A binder to this site on antibiotic biosynthesis monooxygenase, from Gammaproteobacteria, faces a chemically mixed surface. Helices present nonpolar side chains among glutamates and arginines, and an adjoining loop exposes its backbone. Covering the nonpolar groups strips water from their polar neighbours, which then need new partners.

The target sequence is: MITRIRQGRTRPGQAGEYEPLLLEHVFPEIAARALSGWLGYELLRRERSHEVEFVTIMHFDDQAALHTFDHLDGSAEGVPPEARTLLAHFDSLSSHYRTVAVRAGGHTT

The starting binder is an antibody Fv: VH: QVQLVQSGAEVKKPGASVKVSCKAFGYNFTKGHMHWVRQAPGQGLEWVGWILPSRGFTNYAQKFQGRVTMTRDTSISTAYMELSRLRSDDTAVYYCARTGIVFPDDQIWGQGTMVTVSS VL: DIQMTQSPSSVSASVGDRVTIACRASESIGSYLNWYQQRPGKAPQLLIYAADKLKSGVPSRFSGSGSGTDFTLTINSLQPEDFATYYCQQSWEPPLTFGGGTKLEIK

Backbone model:
Amino acid sequence: MITRIRQGRTRPGQAGEYEPLLLEHVFPEIAARALSGWLGYELLRRERSHEVEFVTIMHFDDQAALHTFDHLDGSAEGVPPEARTLLAHFDSLSSHYRTVAVRAGGHTT
Amino acid sequence: QVQLVQSGAEVKKPGASVKVSCKAFGYNFTKGHMHWVRQAPGQGLEWVGWILPSRGFTNYAQKFQGRVTMTRDTSISTAYMELSRLRSDDTAVYYCARTGIVFPDDQIWGQGTMVTVSS
Amino acid sequence: DIQMTQSPSSVSASVGDRVTIACRASESIGSYLNWYQQRPGKAPQLLIYAADKLKSGVPSRFSGSGSGTDFTLTINSLQPEDFATYYCQQSWEPPLTFGGGTKLEIK
């Protein structure tokens, strides 16, 4: 399993546009493509002094699945102009990690 | 059938306003972006702006800032572009175009609306 | 604003010819470049997005290449329906500017 991570930071007034753009449009469009080996996403948010930080996390079965995703929009950068206009800063490249372990907390039934 | 149907041709005098409509059929109007693009007679394409129909968020080309207003009515799946203080160089065909935000390959265009500004 | 410069402004060619059209951005746009075909009296139609991705239903005789600032559209073995005006457009940042167009005419 591969984890793909990208950080972006908005100003607080721009976070109100950015978050719903990702949740209501960006991720639903990706999910609707039903890409083989795309396992889903997580979106993290943190308030900072002058910015709101967002971390976009996507999970893939393997490198081939990740490679397919990163080439669909013509670049590994994958930040649409609608999203870029709301960001003060963003990672120019995503970071990719081999997922070593995942475990849900709590008990099993 | 997925399509965008625009309002009919308009003839306006300088200083007036025009409001062009773009009605969506056959898809969920709140998915994706709606762009407005114009083309003066015999000229190339010029991007005017976009609206996100789900939330009403807009972005306008600086050239039109203060004169253009893009709105939508989700209950009737219709986008609008209003251009005020018209002048003769606003004479153009105005197109609406729907596109995905991540994947633009599902893009569709309206038929265009001719706006003529003459005294 | 990012300026898009297209060349040539027009080209005459015959059915079966191979044609290339160039597009240059005033600053790097990565691979965020679209190509459109516009027939007289019609709305533009997307041919290629992300520099080299064919829109569904576009014939394989069309291809795009390039990244950064320099891009090309290639049409192999021209067909009668390919005589139209072609526009590039950057999709990197607003305003989403177009090139000036290339009119492809039958010789």

All structures and effects on binding described here come from computational prediction, and none is measured. Binder residues are marked HC (heavy chain) or LC (light chain) and numbered sequentially along each chain; unmarked residues belong to the target. Each variant is compared with the template, the best design so far, and its mutations are kept only if it ranks higher.

Carrying asparagine in place of LC Lys53, the binder is predicted to bind better than the starting template. The shorter, neutral side chain keeps the hydrogen bond to the His71 backbone and rests against Leu72. Nearby, LC Tyr49 gains a hydrogen bond to Arg33 and LC Asp52 to His71, which may explain the benefit. The mutation is retained.

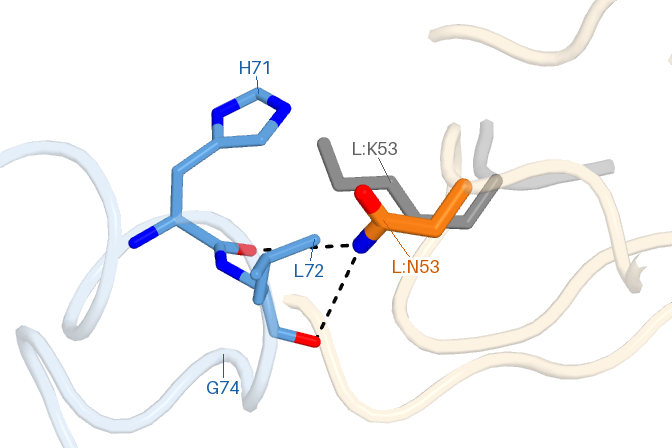
Asparagine in place of LC Lys53 beside His71, Leu72 and Gly74, with the old side chain gray, the new orange and the target blue. Only one of the repeated predictions is pictured each time, with dashes for its possible hydrogen bonds; the text counts only contacts that most of the models share.

Introducing aspartate in place of LC Ser91 and glycine in place of LC Pro94 greatly decreases predicted affinity. The aspartate meets Pro81, but glycine gives up Thr85 and HC Trp50 leaves Pro81. Either a charge against a nonpolar ring or a looser loop could be responsible.

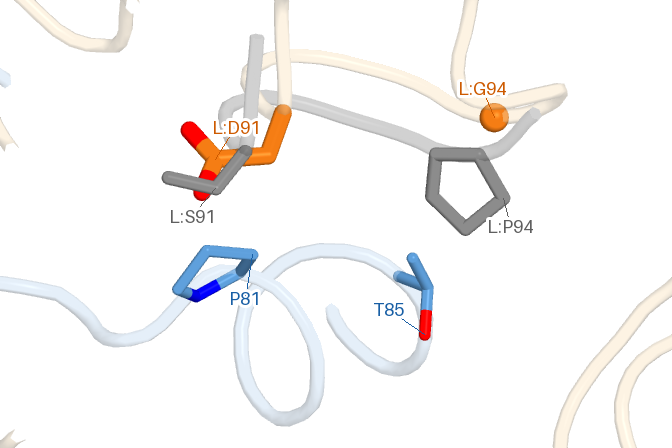
Aspartate in place of LC Ser91 and glycine in place of LC Pro94, with Pro81 and Thr85.

Tryptophan in place of HC Asp105, with isoleucine in place of LC Tyr32, strongly disfavors modelled binding. Tryptophan lies against Arg33, Leu72 and Asp73 but forfeits the Arg33 salt bridge. Isoleucine cannot reproduce the tyrosine's hydrogen bonds to the backbone of Gly78 and Val79, so both mutations remove polar pairings.

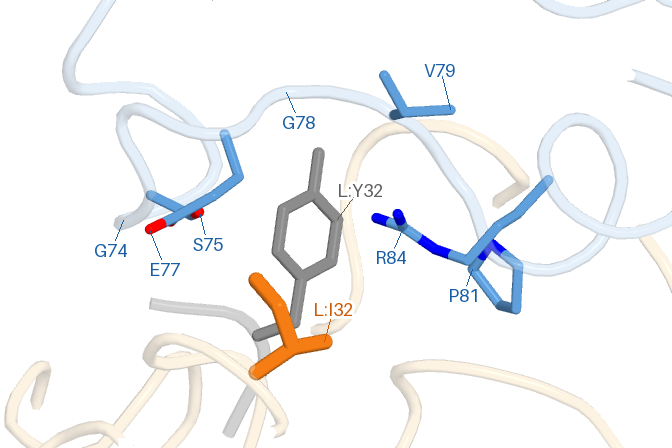
Isoleucine in place of LC Tyr32, near Ser75, Gly78 and Val79.

With glutamate in place of HC Gly32 and leucine in place of HC Phe103, predicted engagement wanes sharply. In the template, the glycine backbone hydrogen-bonds to His25 and the phenylalanine contacts Glu29, Ile30, Arg33 and Leu72. The variant cannot be placed reliably, so its contacts offer no explanation.

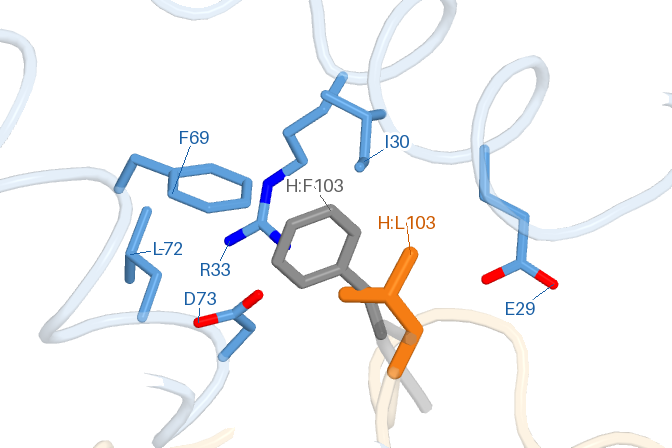
Leucine in place of HC Phe103, superposed on the template's pose near Ile30, Arg33 and Leu72.

Carrying leucine in place of LC Pro94, the binder is severely impaired in computed binding. Leucine still touches Thr85, yet HC Trp50 loses that residue and HC Ile101 loses Leu21. Proline may therefore matter more for the loop shape it imposes than for its own contact.

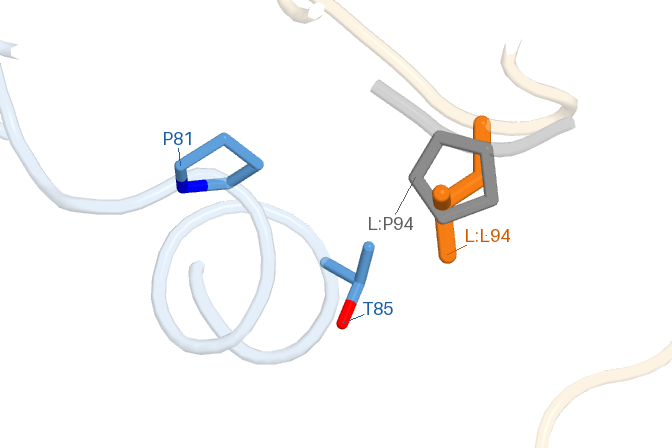
Leucine in place of LC Pro94, with Pro81 and Thr85.

Combining arginine in place of HC Lys31, leucine in place of HC Ile101 and tryptophan in place of HC Phe103 greatly lowers expected affinity. Arginine only grazes Pro28, and leucine loses His25 and Pro80. Tryptophan reaches further, to Leu35, Phe69 and Asp73, while the hydrogen bonds from LC Tyr49 and LC Asp52 disappear. Wider contact at one position does not ensure a better interface.

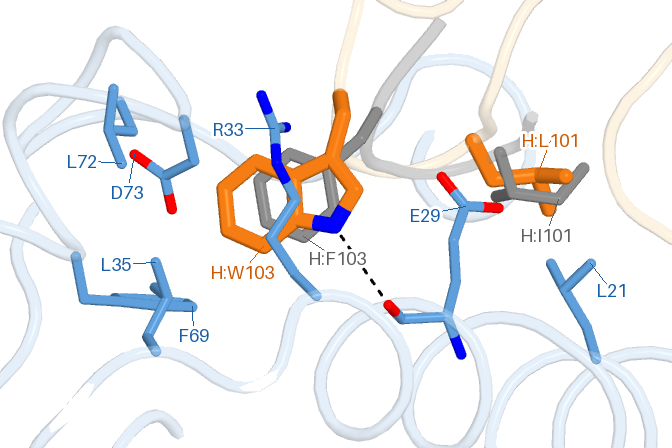
Tryptophan in place of HC Phe103 and leucine in place of HC Ile101, near Leu21, Glu29 and Phe69.

Serine in place of HC His33, with arginine in place of LC Ser31, favors predicted binding. Serine preserves the hydrogen bond to Glu82 with less bulk, while arginine exchanges a Gly74 contact for His71, hydrogen-bonding to its backbone. Their contributions cannot be separated, and both enter the template.

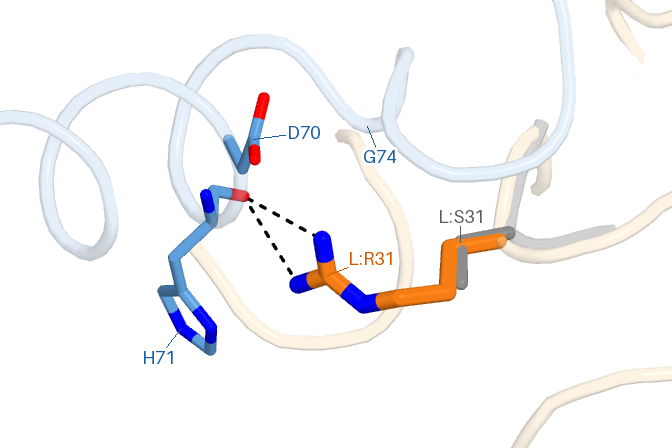
Arginine in place of LC Ser31, with Asp70, His71 and Gly74.

With isoleucine in place of HC Val102, lysine in place of LC Arg31 and glutamate in place of LC Tyr32, modelled engagement intensifies. Isoleucine adds nonpolar contact with Ile30 and Phe69, and its backbone pairs with that of Gly74. Glutamate trades the tyrosine's hydrogen bond to Val79 for a salt bridge with Arg84, while lysine lets go of His71. Fuller packing and the new charge pair plausibly outweigh the losses, and all three mutations are carried forward.

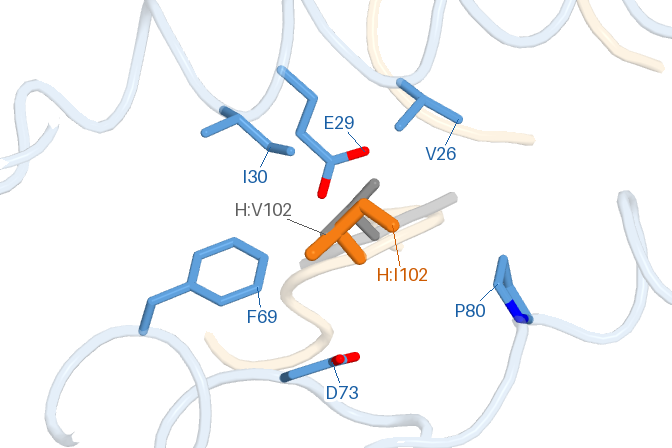
Isoleucine in place of HC Val102, among Val26, Glu29, Ile30 and Phe69.

Introducing serine in place of HC Arg55 and phenylalanine in place of LC Pro94 sharply decreases computed affinity. Serine loses Pro20 and the salt bridge to Glu24. Phenylalanine spreads over Pro81, Glu82 and Thr85, but removes the proline's backbone constraint, so either mutation could be costly.

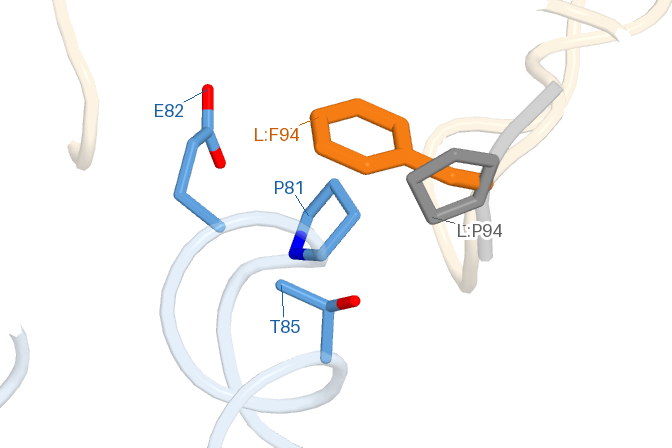
Phenylalanine in place of LC Pro94, with Pro81, Glu82 and Thr85.

Together, serine in place of HC Arg55, glycine in place of HC Pro104 and phenylalanine in place of LC Trp92 disfavor predicted binding. Serine hydrogen-bonds to Glu17 instead of pairing with Glu24, and glycine loses Gly74. Phenylalanine keeps the tryptophan's contacts with Arg84, making the other mutations likelier causes.

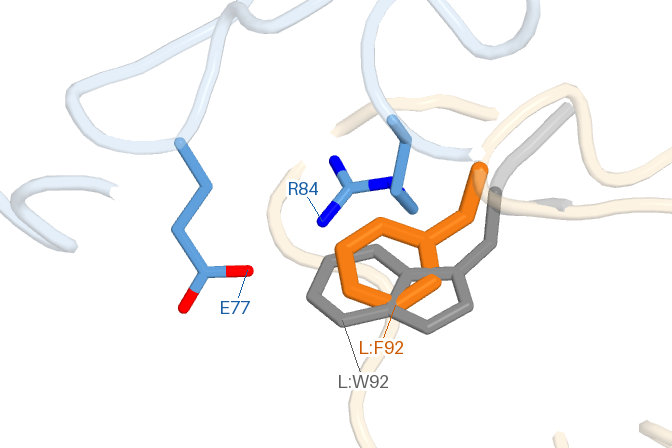
Phenylalanine in place of LC Trp92, with Glu77 and Arg84.

With methionine in place of HC Ile102, expected engagement wanes. Methionine retains Val26 and Glu29 and reaches Pro80, but loses Ile30, Phe69 and the backbone hydrogen bond with Gly74. A compact, β-branched side chain appears to suit this nonpolar patch better than a long, flexible one.

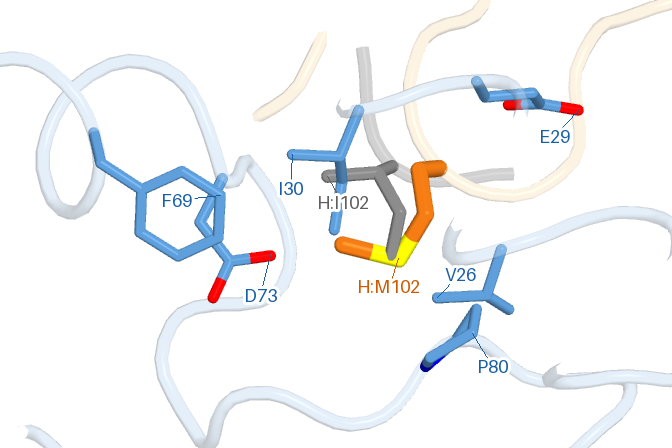
Methionine in place of HC Ile102, near Val26, Ile30, Phe69 and Pro80.

Carrying tryptophan in place of LC Tyr49, a framework residue, the binder is impaired in modelled binding. The larger ring settles against Leu72 and Gly74, which tyrosine only brushes. Heavy-chain contacts are both gained and lost, and they do not clearly explain the decline.

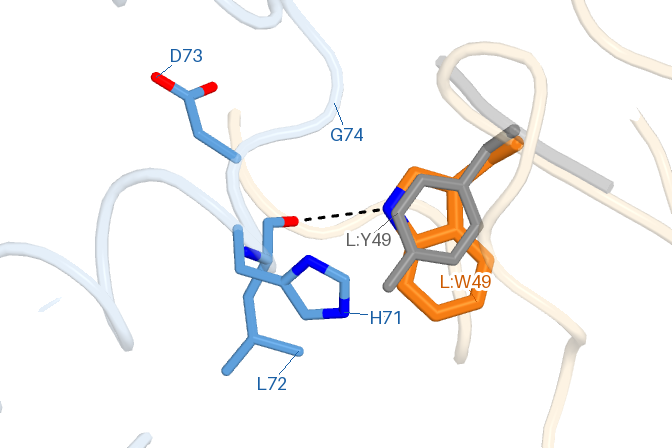
Tryptophan in place of LC Tyr49, beside His71, Leu72, Asp73 and Gly74.

Combining threonine in place of HC Asn59 and serine in place of HC Pro104 greatly reduces predicted affinity. Neither new residue holds a contact, whereas asparagine skimmed Thr85 and proline lay against Gly74. The salt bridge from LC Glu32 to Arg84 also disappears, suggesting a disturbance beyond the mutated sites.

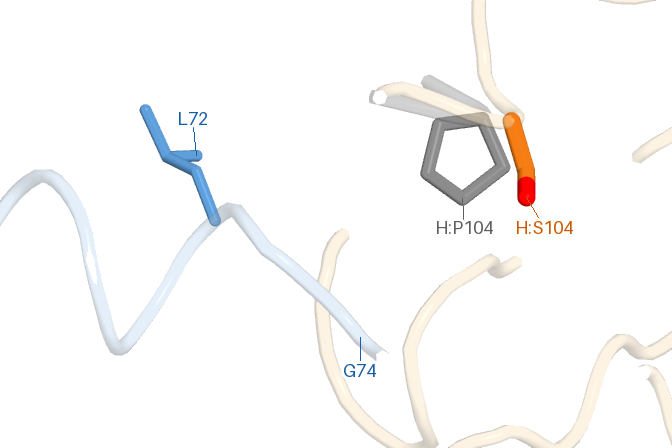
Serine in place of HC Pro104, with Leu72 and Gly74.

Isoleucine in place of HC Phe57, with valine in place of HC Ile102, disfavors computed binding. Here valine keeps the contacts of the residue it replaces, whereas HC Ile57 loses Pro20 and scarcely reaches Glu17. This points to the missing aromatic ring, although that mutation is not tested alone.

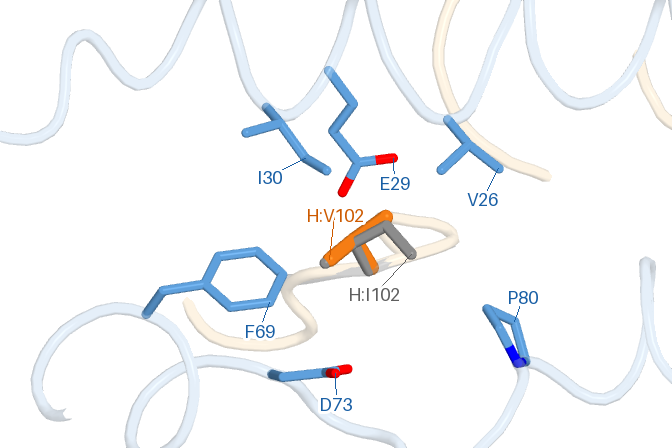
Valine in place of HC Ile102, among Val26, Glu29, Ile30 and Phe69.

With glycine in place of HC Pro104 and lysine in place of LC Glu32, predicted engagement weakens. Glycine again loses Gly74, and the charge reversal swaps the Arg84 salt bridge for one with Asp73. The new pairing apparently fails to offset the combined losses.

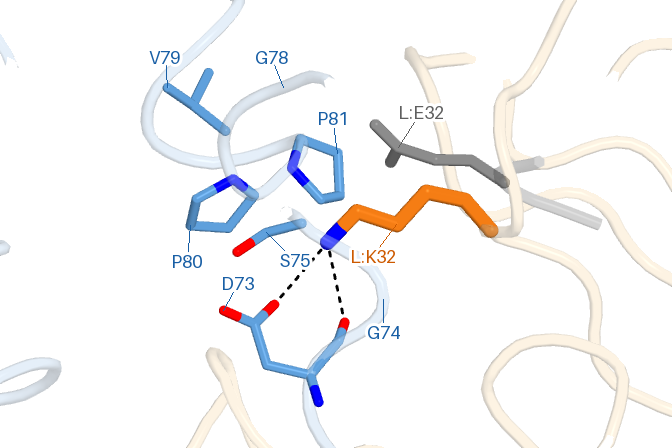
Lysine in place of LC Glu32, near Asp73, Gly74 and Ser75.

Carrying asparagine in place of HC Ser54, histidine in place of HC Phe57 and valine in place of HC Phe103, the binder is expected to bind far less well. Asparagine keeps the hydrogen bond to Glu24 but not the backbone bond to His25, and histidine loses Pro20. Valine no longer reaches Ile30, Leu35 or Phe69, probably leaving that nonpolar surface poorly covered.

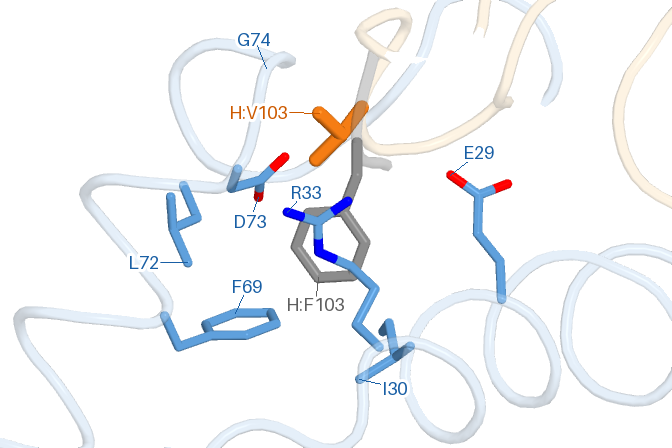
Valine in place of HC Phe103, near Ile30, Arg33, Phe69 and Leu72.

Introducing isoleucine in place of HC Gly32, threonine in place of HC Ile101 and aspartate in place of LC Tyr49 greatly decreases modelled affinity. The binder adopts a different pose, without the backbone hydrogen bonds these heavy-chain positions made to His25 and Glu29. Added bulk at the glycine or added polarity at the other sites might displace it.

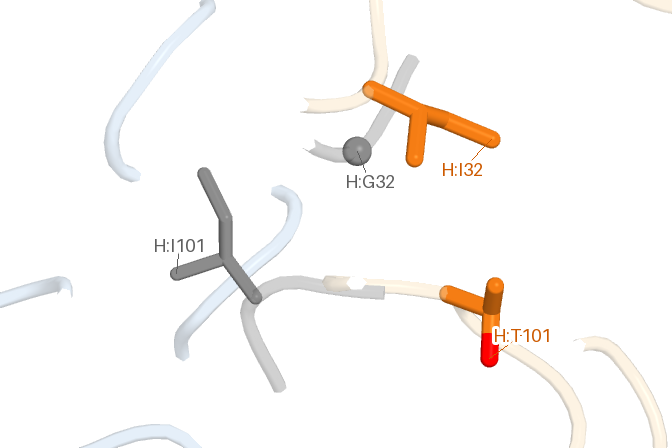
Threonine in place of HC Ile101 and isoleucine in place of HC Gly32, with the template superposed on the new pose.

The best design overall carries HC Ser33, HC Ile102, LC Lys31, LC Glu32 and LC Asn53. Its interface is confidently modelled, and it is predicted to bind far better than the starting design.

Its sequence is: VH: QVQLVQSGAEVKKPGASVKVSCKAFGYNFTKGSMHWVRQAPGQGLEWVGWILPSRGFTNYAQKFQGRVTMTRDTSISTAYMELSRLRSDDTAVYYCARTGIIFPDDQIWGQGTMVTVSS VL: DIQMTQSPSSVSASVGDRVTIACRASESIGKELNWYQQRPGKAPQLLIYAADNLKSGVPSRFSGSGSGTDFTLTINSLQPEDFATYYCQQSWEPPLTFGGGTKLEIK

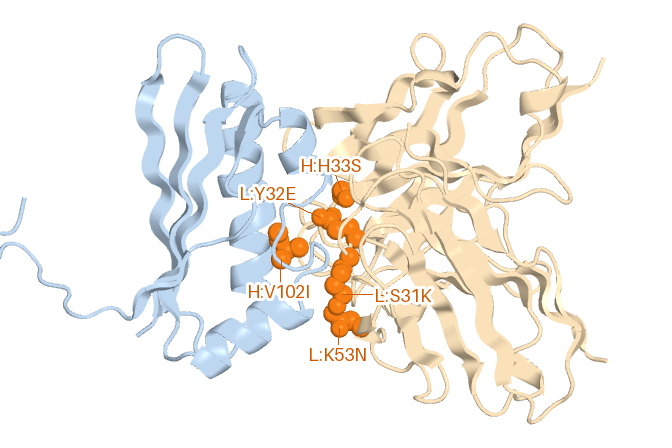
The final complex, with the target pale blue, the binder pale orange and side chains that differ from the start as orange spheres.

For this target, the predictions favor a nonpolar third heavy-chain loop whose backbone hydrogen-bonds to Glu29. HC Ile101 covers His25 and Pro80, branched HC Ile102 meets Val26, Ile30 and Phe69, aromatic HC Phe103 extends to Leu35 and Leu72, and HC Pro104 rests on Gly74. Around this core they favor complementary charges, HC Arg55 against Glu24 and LC Glu32 against Arg84, and compact hydrogen-bonding residues, HC Ser33 for Glu82 and LC Asn53 for the His71 backbone. They also favor keeping HC Gly32 small and the ring of HC Phe57 over Pro20.

Most of these preferences rest on combined mutations. The firmest, from single changes, are to use LC Asn53 and to avoid leucine in place of LC Pro94, methionine in place of HC Ile102 and tryptophan in place of LC Tyr49. More broadly, the predictions discourage removing the interface prolines or enlarging a side chain merely to add contact.